The target is DNA-directed RNA polymerase subunit epsilon from Staphylococcaceae.

Target sequence: MAIFKVFFQEVNNKRIIRETTRTRYFEANSESEVRVALKGEDYNIEFVQELSPEHLQYEEANNPDYKVENV

Starting nanobody, numbered sequentially along the chain: QVQLQESGGGLVQAGGSLRLSCVASGRTISDLNMVWFRQAPGKERKFVAAITDRNTYYAESVKGRFTISRDNAKNTVHLQMNSLKPEDTAVYYCHSDDYRRYENYWGKGTQVTVSS

Computed backbone of the complex, before any changes:
């Protein structure tokens, strides 16, 4: 299990409806598992990062919206 | 909107040093968290270091060798890289989170190559 940070934009009918990039965090076994779980969402996924321990410490301490979801 | 521009990359022998700079425009860096990532060929982007108004953070692989700092007067963040190793070879990216606007910003990257 690892924690993944997903960078995405919101879309409607495959058109981006908000240019800003947002992030969500998931606990999963792999990046592929995260992408499958998000397949039904209206997202354009820019990329997915696996968090190292130090990267996670930074994110947890400094992102007020930090919330880890399960796939 | 925020624009980030890295500089200072290049070719250096193992054991050498480089100093990377990232100049921000569009916002004052004191309002932002500033982060360095790196991407080795065929690898994902990996966290290197971060600086906030309160703290610094370092990946374990670079602790004691790399130092992140900022110069608010020049709106610039630096990464001083000492005791460089071939495994430090990567494109280094400057990144900033703007959590109030739900935005983040990336530079175009600067290549660092460490020869053995």
């Amino acid at each position: 299990m690892a924690i993944f940070k997903v960078f995405f934009q919101e879309v409607n009918n495959k058109r981006i409806i908000r240019e800003t990039t947002r992030t969500r965090y998931f606990e999963a076994n792999s990046e592929s598992e995260v992408r499958v779980a998000l397949k039904g969402e209206d997202y354009n996924i820019e990329f997915v990062q696996e968090l190292s321990p130090e990267h996670l410490q930074y994110e947890e301490a400094n992102n007020p919206d930090y919330k880890v979801e399960n796939v | 909107q925020v624009q980030l521009q890295e500089s200072g990359g290049g070719l250096v022998q193992a054991g050498g040093s480089l100093r990377l700079s990232c100049v921000a425009s569009g916002r004052t860096i004191s309002d932002l968290n500033m982060v360095w990532f790196r991407q080795a060929p065929g690898k994902e982007r990996k966290f290197v270091a971060a600086i906030t108004d309160r703290n610094t953070y370092y990946a374990e692989s670079v602790k004691g060798r790399f130092t992140i700092s900022r110069d608010n007067a020049k709106n610039t963040v630096h990464l001083q890289m000492n005791s460089l190793k071939p495994e430090d070879t990567a494109v280094y990216y400057c990144h900033s989170d703007d959590y109030r606007r739900y935005e983040n910003y990336w530079g175009k990257g600067t290549q660092v190559t460490v020869s053995s």

All structures and binding effects described here are computed, and none has been measured.

The first trial applies V35A/Y57N/Y58F/Y102L to the nanobody. Val35 and Tyr57 rest against the target's Tyr58, and Tyr57 and Tyr102 hydrogen-bond to its Asn62 and Asp65, respectively. The binder's own Tyr58 only grazes target Glu54. The set is predicted to destabilize the complex severely, and no reliable binding mode emerges. Less cover for the target's tyrosine ring is a plausible cause.

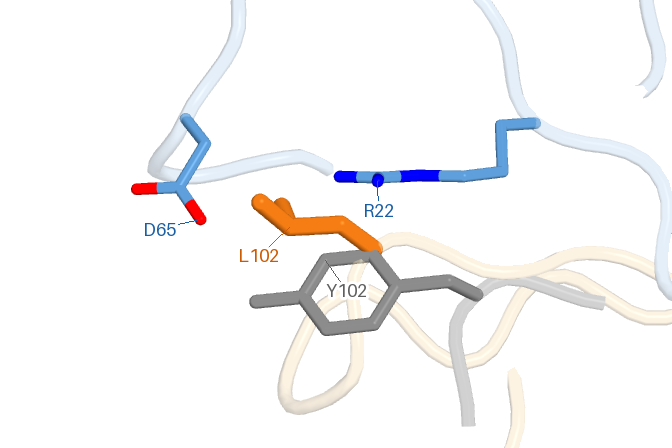
Y102L near target Arg22 and Asp65, with the old side chain gray, the new one orange and target residues blue. The close-ups each come from a single predicted structure, whose polar contacts are dashed; the discussion ignores those that don't recur across predictions.

In T52K/Y99V, the threonine being replaced lies against target Tyr58, while the tyrosine, in CDR3, skims target residues 62 to 64. This trial ranks far worse. Lys52 meets the target's Asn62 instead, and Val99 its Asn63 and Pro64, so leaving target Tyr58 may be part of the cost.

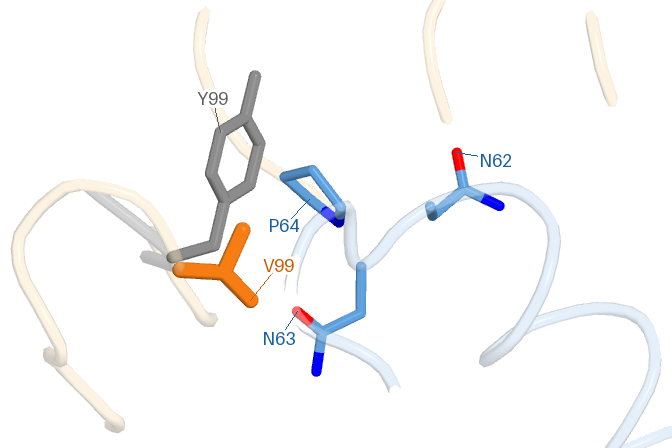
Y99V beside target Asn62, Asn63 and Pro64.

Y102D/N104I replaces the partner of target Asp65 and an asparagine lying on target Phe7. The pair is expected to enhance affinity and becomes the working design. Ile104 contacts the target's Phe7, Thr21 and Arg22, while Asp102 just brushes its Thr20. A branched hydrocarbon probably suits this surface, enough to offset the lost bonds to target Asp65 and, from binder Asp97, to target Tyr58. Neither swap is tested alone.

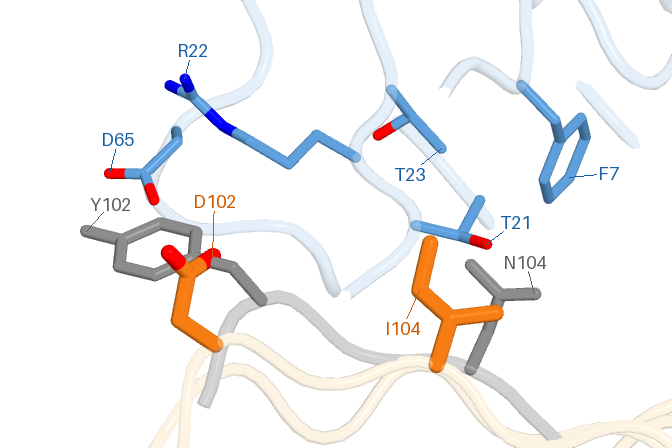
N104I and Y102D with target Phe7, Thr21, Arg22 and Asp65.

Next comes Y57S/A59G/H95Y/D97E. Tyr57 touches the target's Gln57, Tyr58 and Asn62, Ala59 and His95 make only glancing contact, and Asp97 forms a salt bridge with target Lys5 near the like-charged Glu59. Together the swaps are expected to hurt badly. Glu97 keeps both the bridge and the repulsion, and Tyr95 bonds to target Lys5, but Ser57 retains only target Tyr58. The missing ring at 57 may outweigh the new polar contacts.

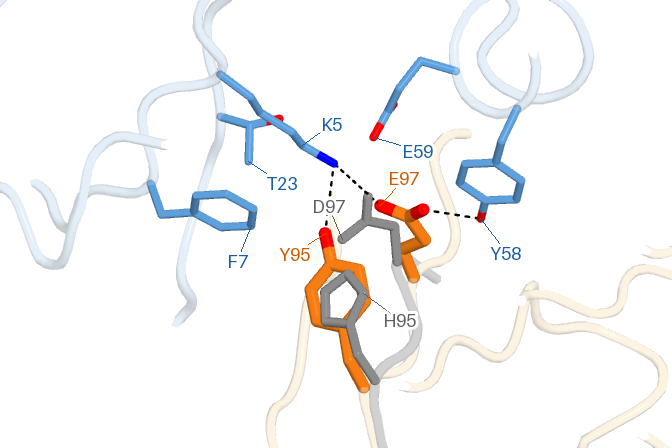
D97E and H95Y near target Lys5, Phe7, Tyr58 and Glu59.

N33E/Y57W/D97F/I104V alters two neighbors of target Tyr58, the partner of target Lys5 and the isoleucine on target Phe7. The trial ranks much worse and yields no dependable pose. Crowding by the larger side chains is possible, but no contacts can confirm it.

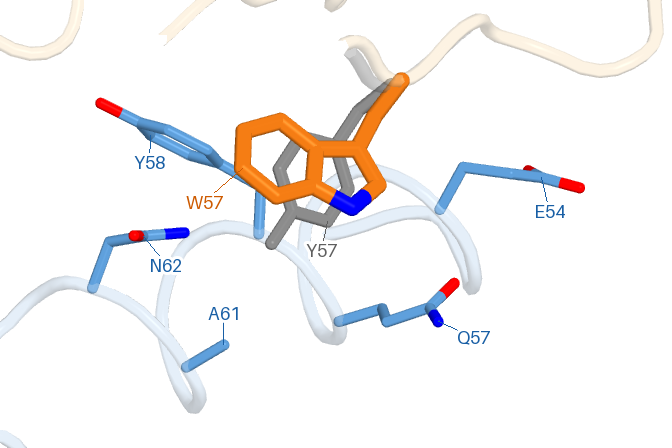
Y57W laid onto the earlier design's pose, with target Gln57, Tyr58, Ala61 and Asn62.

L32F/R54V/D97G/I104N changes two residues with no lasting target contact, along with the salt-bridging Asp97 and the packed Ile104. It is expected to reduce affinity. Asn104 hydrogen-bonds to the backbone of target Thr21 but leaves Phe7, and Gly97 holds nothing. The added bonding apparently cannot replace contact with the target's Phe7 and Lys5.

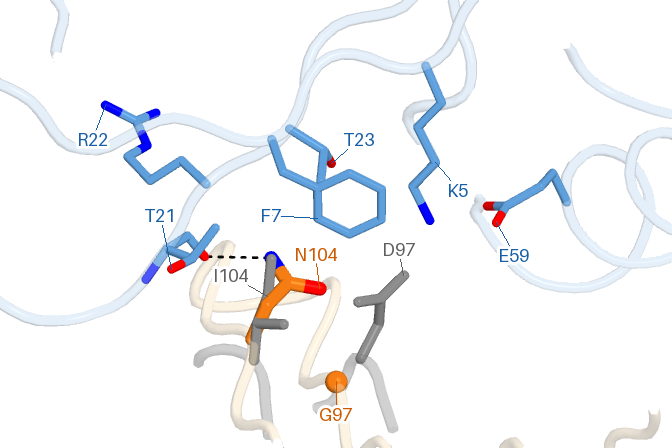
I104N and D97G with target Lys5, Phe7, Thr21 and Glu59.

In N55G/D97Q/Y99F/D102Y, Asn55 starts without a steady partner, Asp97 sits between the target's Lys5 and Glu59, Tyr99 lies on its Asn63 and Pro64, and Asp102 is barely engaged. The combination is predicted to stabilize the complex and is carried forward as the working design.

Gln97 hydrogen-bonds to target Lys5 and Thr23, and its neutral amide plausibly serves the lysine without repelling Glu59. Phe99 settles on target Asn62 and Asn63, and Tyr102 on target Arg22. Gly55 touches nothing, but nearby Thr52 and Arg54 gain hydrogen bonds to target Asn62 and the backbone of target Ala61, perhaps because glycine lets CDR2 relax. The credit belongs to the set as a whole.

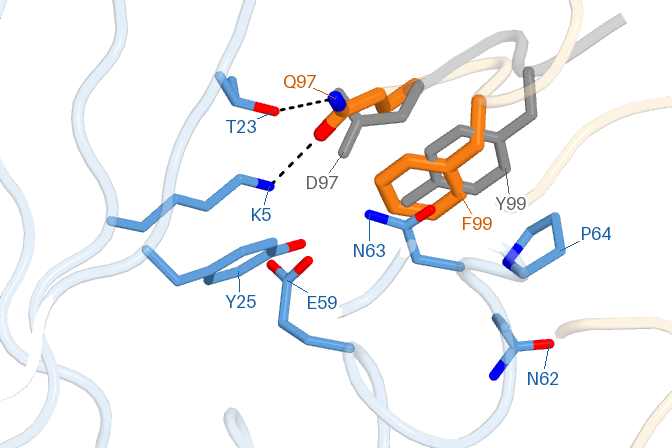
Y99F and D97Q among target Lys5, Thr23, Glu59, Asn62 and Asn63.

F99L/I104V trims the residue on target Asn62 and Asn63 and the one on target Phe7 and Thr21. The result ranks worse, despite new hydrogen bonds to the target backbone. Val104 keeps its partners, whereas Leu99 loses target Asn62, suggesting that a flat ring covers this spot better.

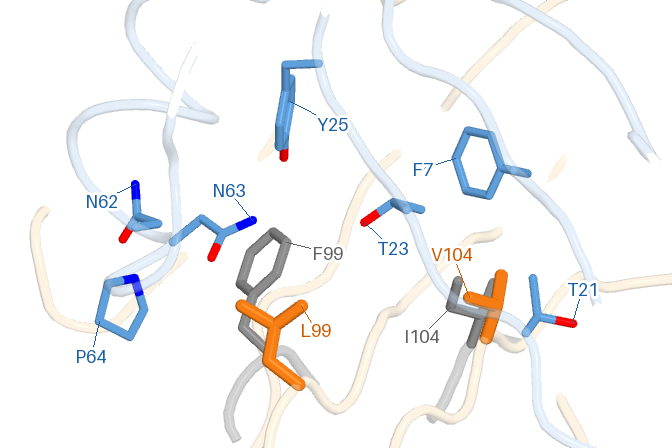
F99L and I104V with target Phe7, Thr21, Asn62 and Asn63.

R54S/Y57N/Y58F/I104P replaces Arg54 and Tyr57, which hold the target helix around Ala61, along with the binder's peripheral Tyr58 and its Ile104 on target Phe7. A large drop in affinity is expected, and the model finds no convincing pose. Shorter side chains may release the helix, and proline could distort CDR3.

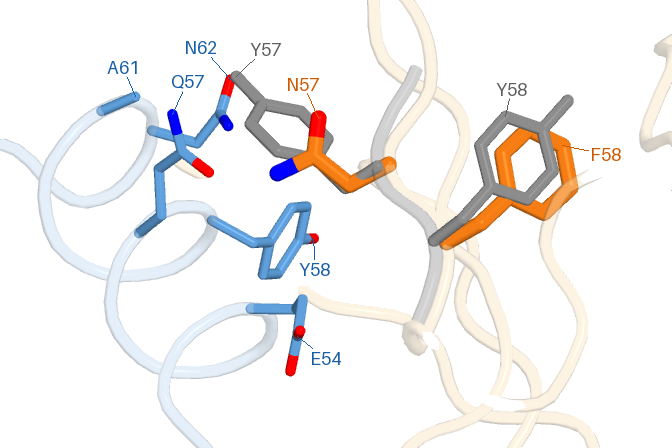
Y57N and Y58F beside target Glu54, Gln57, Tyr58 and Asn62.

With N33D/Y102M, the outgoing residues lie on target Tyr58 and Arg22, respectively. These swaps are expected to hurt. Both contacts survive and Asp33 adds a hydrogen bond to target Tyr58, while Gln97 trades target Thr23 for that same tyrosine. The contacts offer no clear explanation, though methionine lacks a ring to lay against arginine.

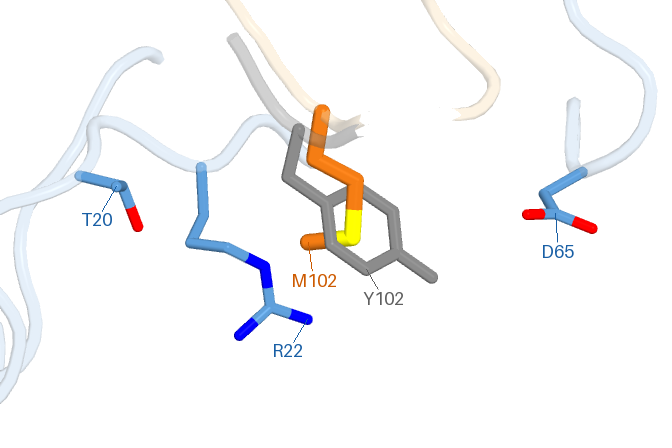
Y102M near target Thr20, Arg22 and Asp65.

A50L/F99R changes the small alanine against target Tyr58 and the ring on target Asn62 and Asn63. It is predicted to destabilize the complex greatly, leaving the binder's placement uncertain. Leucine may not fit where alanine does, or arginine may be a poor substitute for the ring.

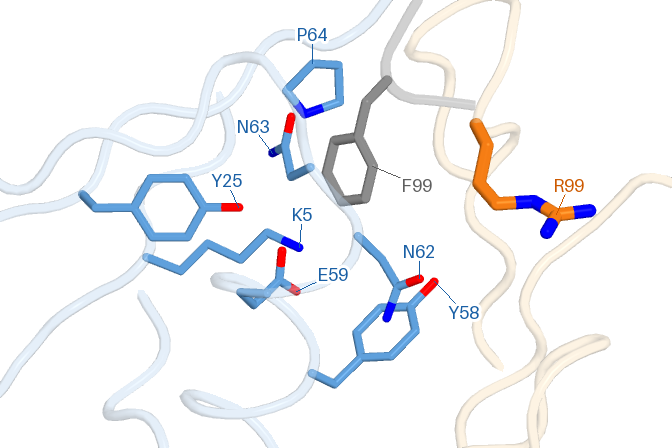
F99R with target Tyr58, Glu59, Asn62 and Asn63.

N33V/F99H swaps another neighbor of target Tyr58 and the same phenylalanine. The pair ranks far below the working design, with no trustworthy pose. Histidine is smaller and more polar than phenylalanine, but its effect cannot be separated from that of Val33.

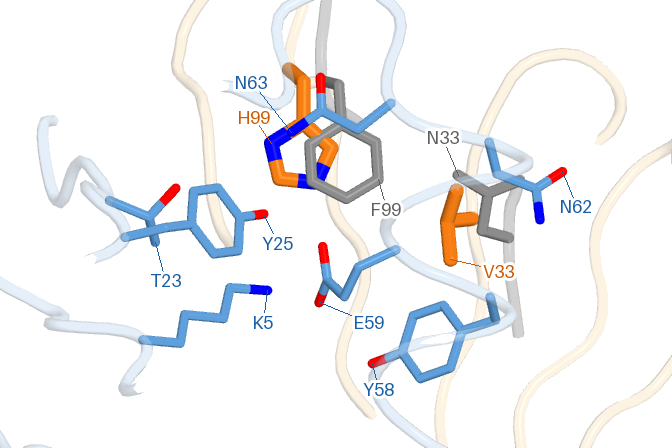
F99H and N33V near target Tyr58, Asn62 and Asn63.

T52E/R54Q/F99G/I104Y involves the residues bonded to target Asn62 and Ala61, plus those covering target Asn63 and Phe7. It is expected to reduce affinity sharply, and no settled binding mode is found. Disturbing both the helix and strand contacts probably leaves too little to anchor the binder.

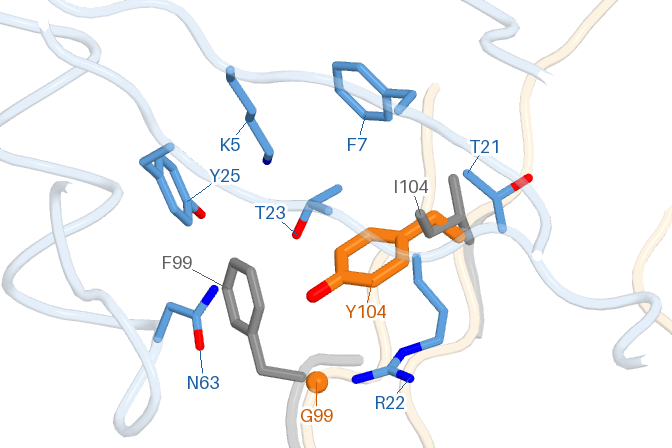
I104Y and F99G with target Phe7, Thr21 and Asn63.

R54K/Y57D focuses on CDR2, where Arg54 bonds to the backbone of target Ala61 and Tyr57 spans the target's Gln57, Tyr58, Ala61 and Asn62. The trial ranks worse. Both replacements merely graze the helix, and Thr52 loses its hydrogen bond to target Asn62, which suggests that these CDR2 contacts support one another.

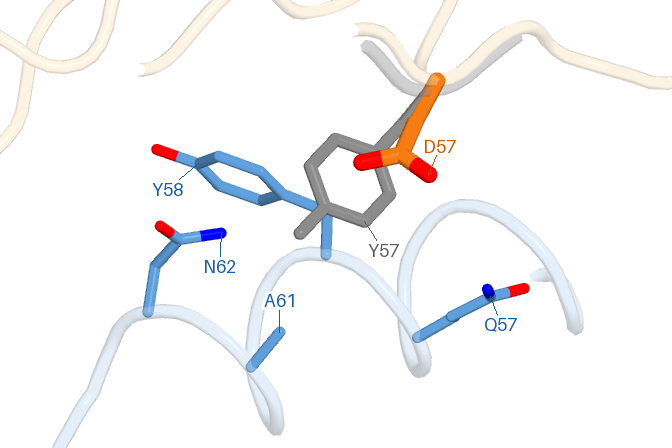
Y57D beside target Gln57, Tyr58, Ala61 and Asn62.

Y58V/F99L changes the binder tyrosine that skims target Glu54 and the ring on target Asn62 and Asn63. The complex is predicted to be destabilized. Val58 stays peripheral and Leu99 again holds only target Asn63, while Gln97 lets go of target Thr23 and Tyr102 of target Arg22. A second setback with Leu99 hints that the phenylalanine helps position CDR3.

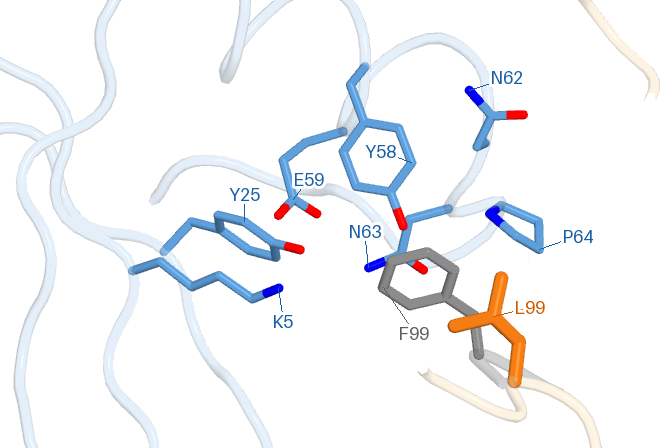
F99L with target Tyr58, Asn62, Asn63 and Pro64.

Y58I/A59G replaces two binder residues at the fringe of target Glu54. The ranking is essentially unchanged, so the working design stands. Both contacts remain faint, and a new salt bridge from binder Lys63 to that glutamate brings no evident net gain. This edge seems tolerant of change.

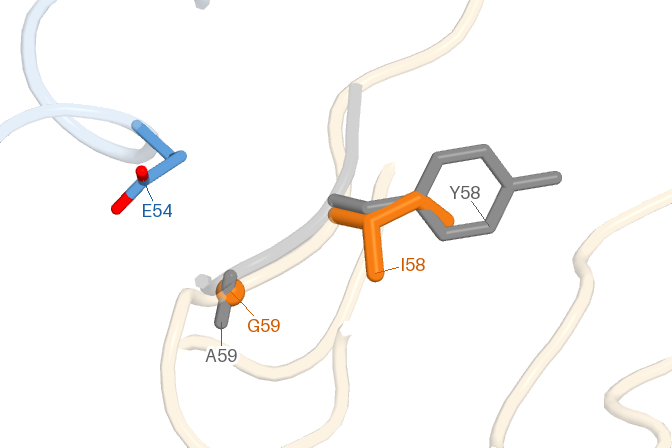
Y58I and A59G beside target Glu54.

The best design overall comes from the seventh trial and carries N55G/D97Q/Y99F/N104I, with Tyr102 restored. It ranks far better than the start, and its interface is predicted with moderate confidence.

Final sequence: QVQLQESGGGLVQAGGSLRLSCVASGRTISDLNMVWFRQAPGKERKFVAAITDRGTYYAESVKGRFTISRDNAKNTVHLQMNSLKPEDTAVYYCHSQDFRRYEIYWGKGTQVTVSS

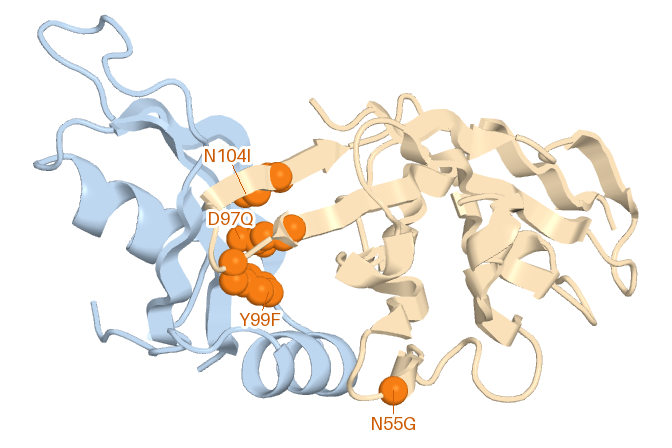
The whole final complex, with the target pale blue, the binder pale orange and side chains that differ from the start as orange spheres.

The predictions favor a binder that surrounds the target's Tyr58, here with Asn33, Val35, Phe47, Ala50, Thr52 and Tyr57, and continues along the helix with hydrogen bonds from Thr52, Arg54 and Tyr57 to target Ala61 and Asn62. On the target's strands, they favor a branched hydrophobic residue at binder position 104, beside Trp106, to cover Phe7, and a neutral amide at 97 for Lys5 and Thr23. Aromatic rings appear to suit position 99, against target Asn62 and Asn63, and possibly 102, against target Arg22.

The predictions disfavor replacing the binder's Tyr57 or Phe99, and bringing bulk or charge to positions 33, 50 and 52 around target Tyr58. Extra hydrogen bonds do not appear to make up for lost packing. Because every trial combines swaps, these preferences are inferences from groups of changes.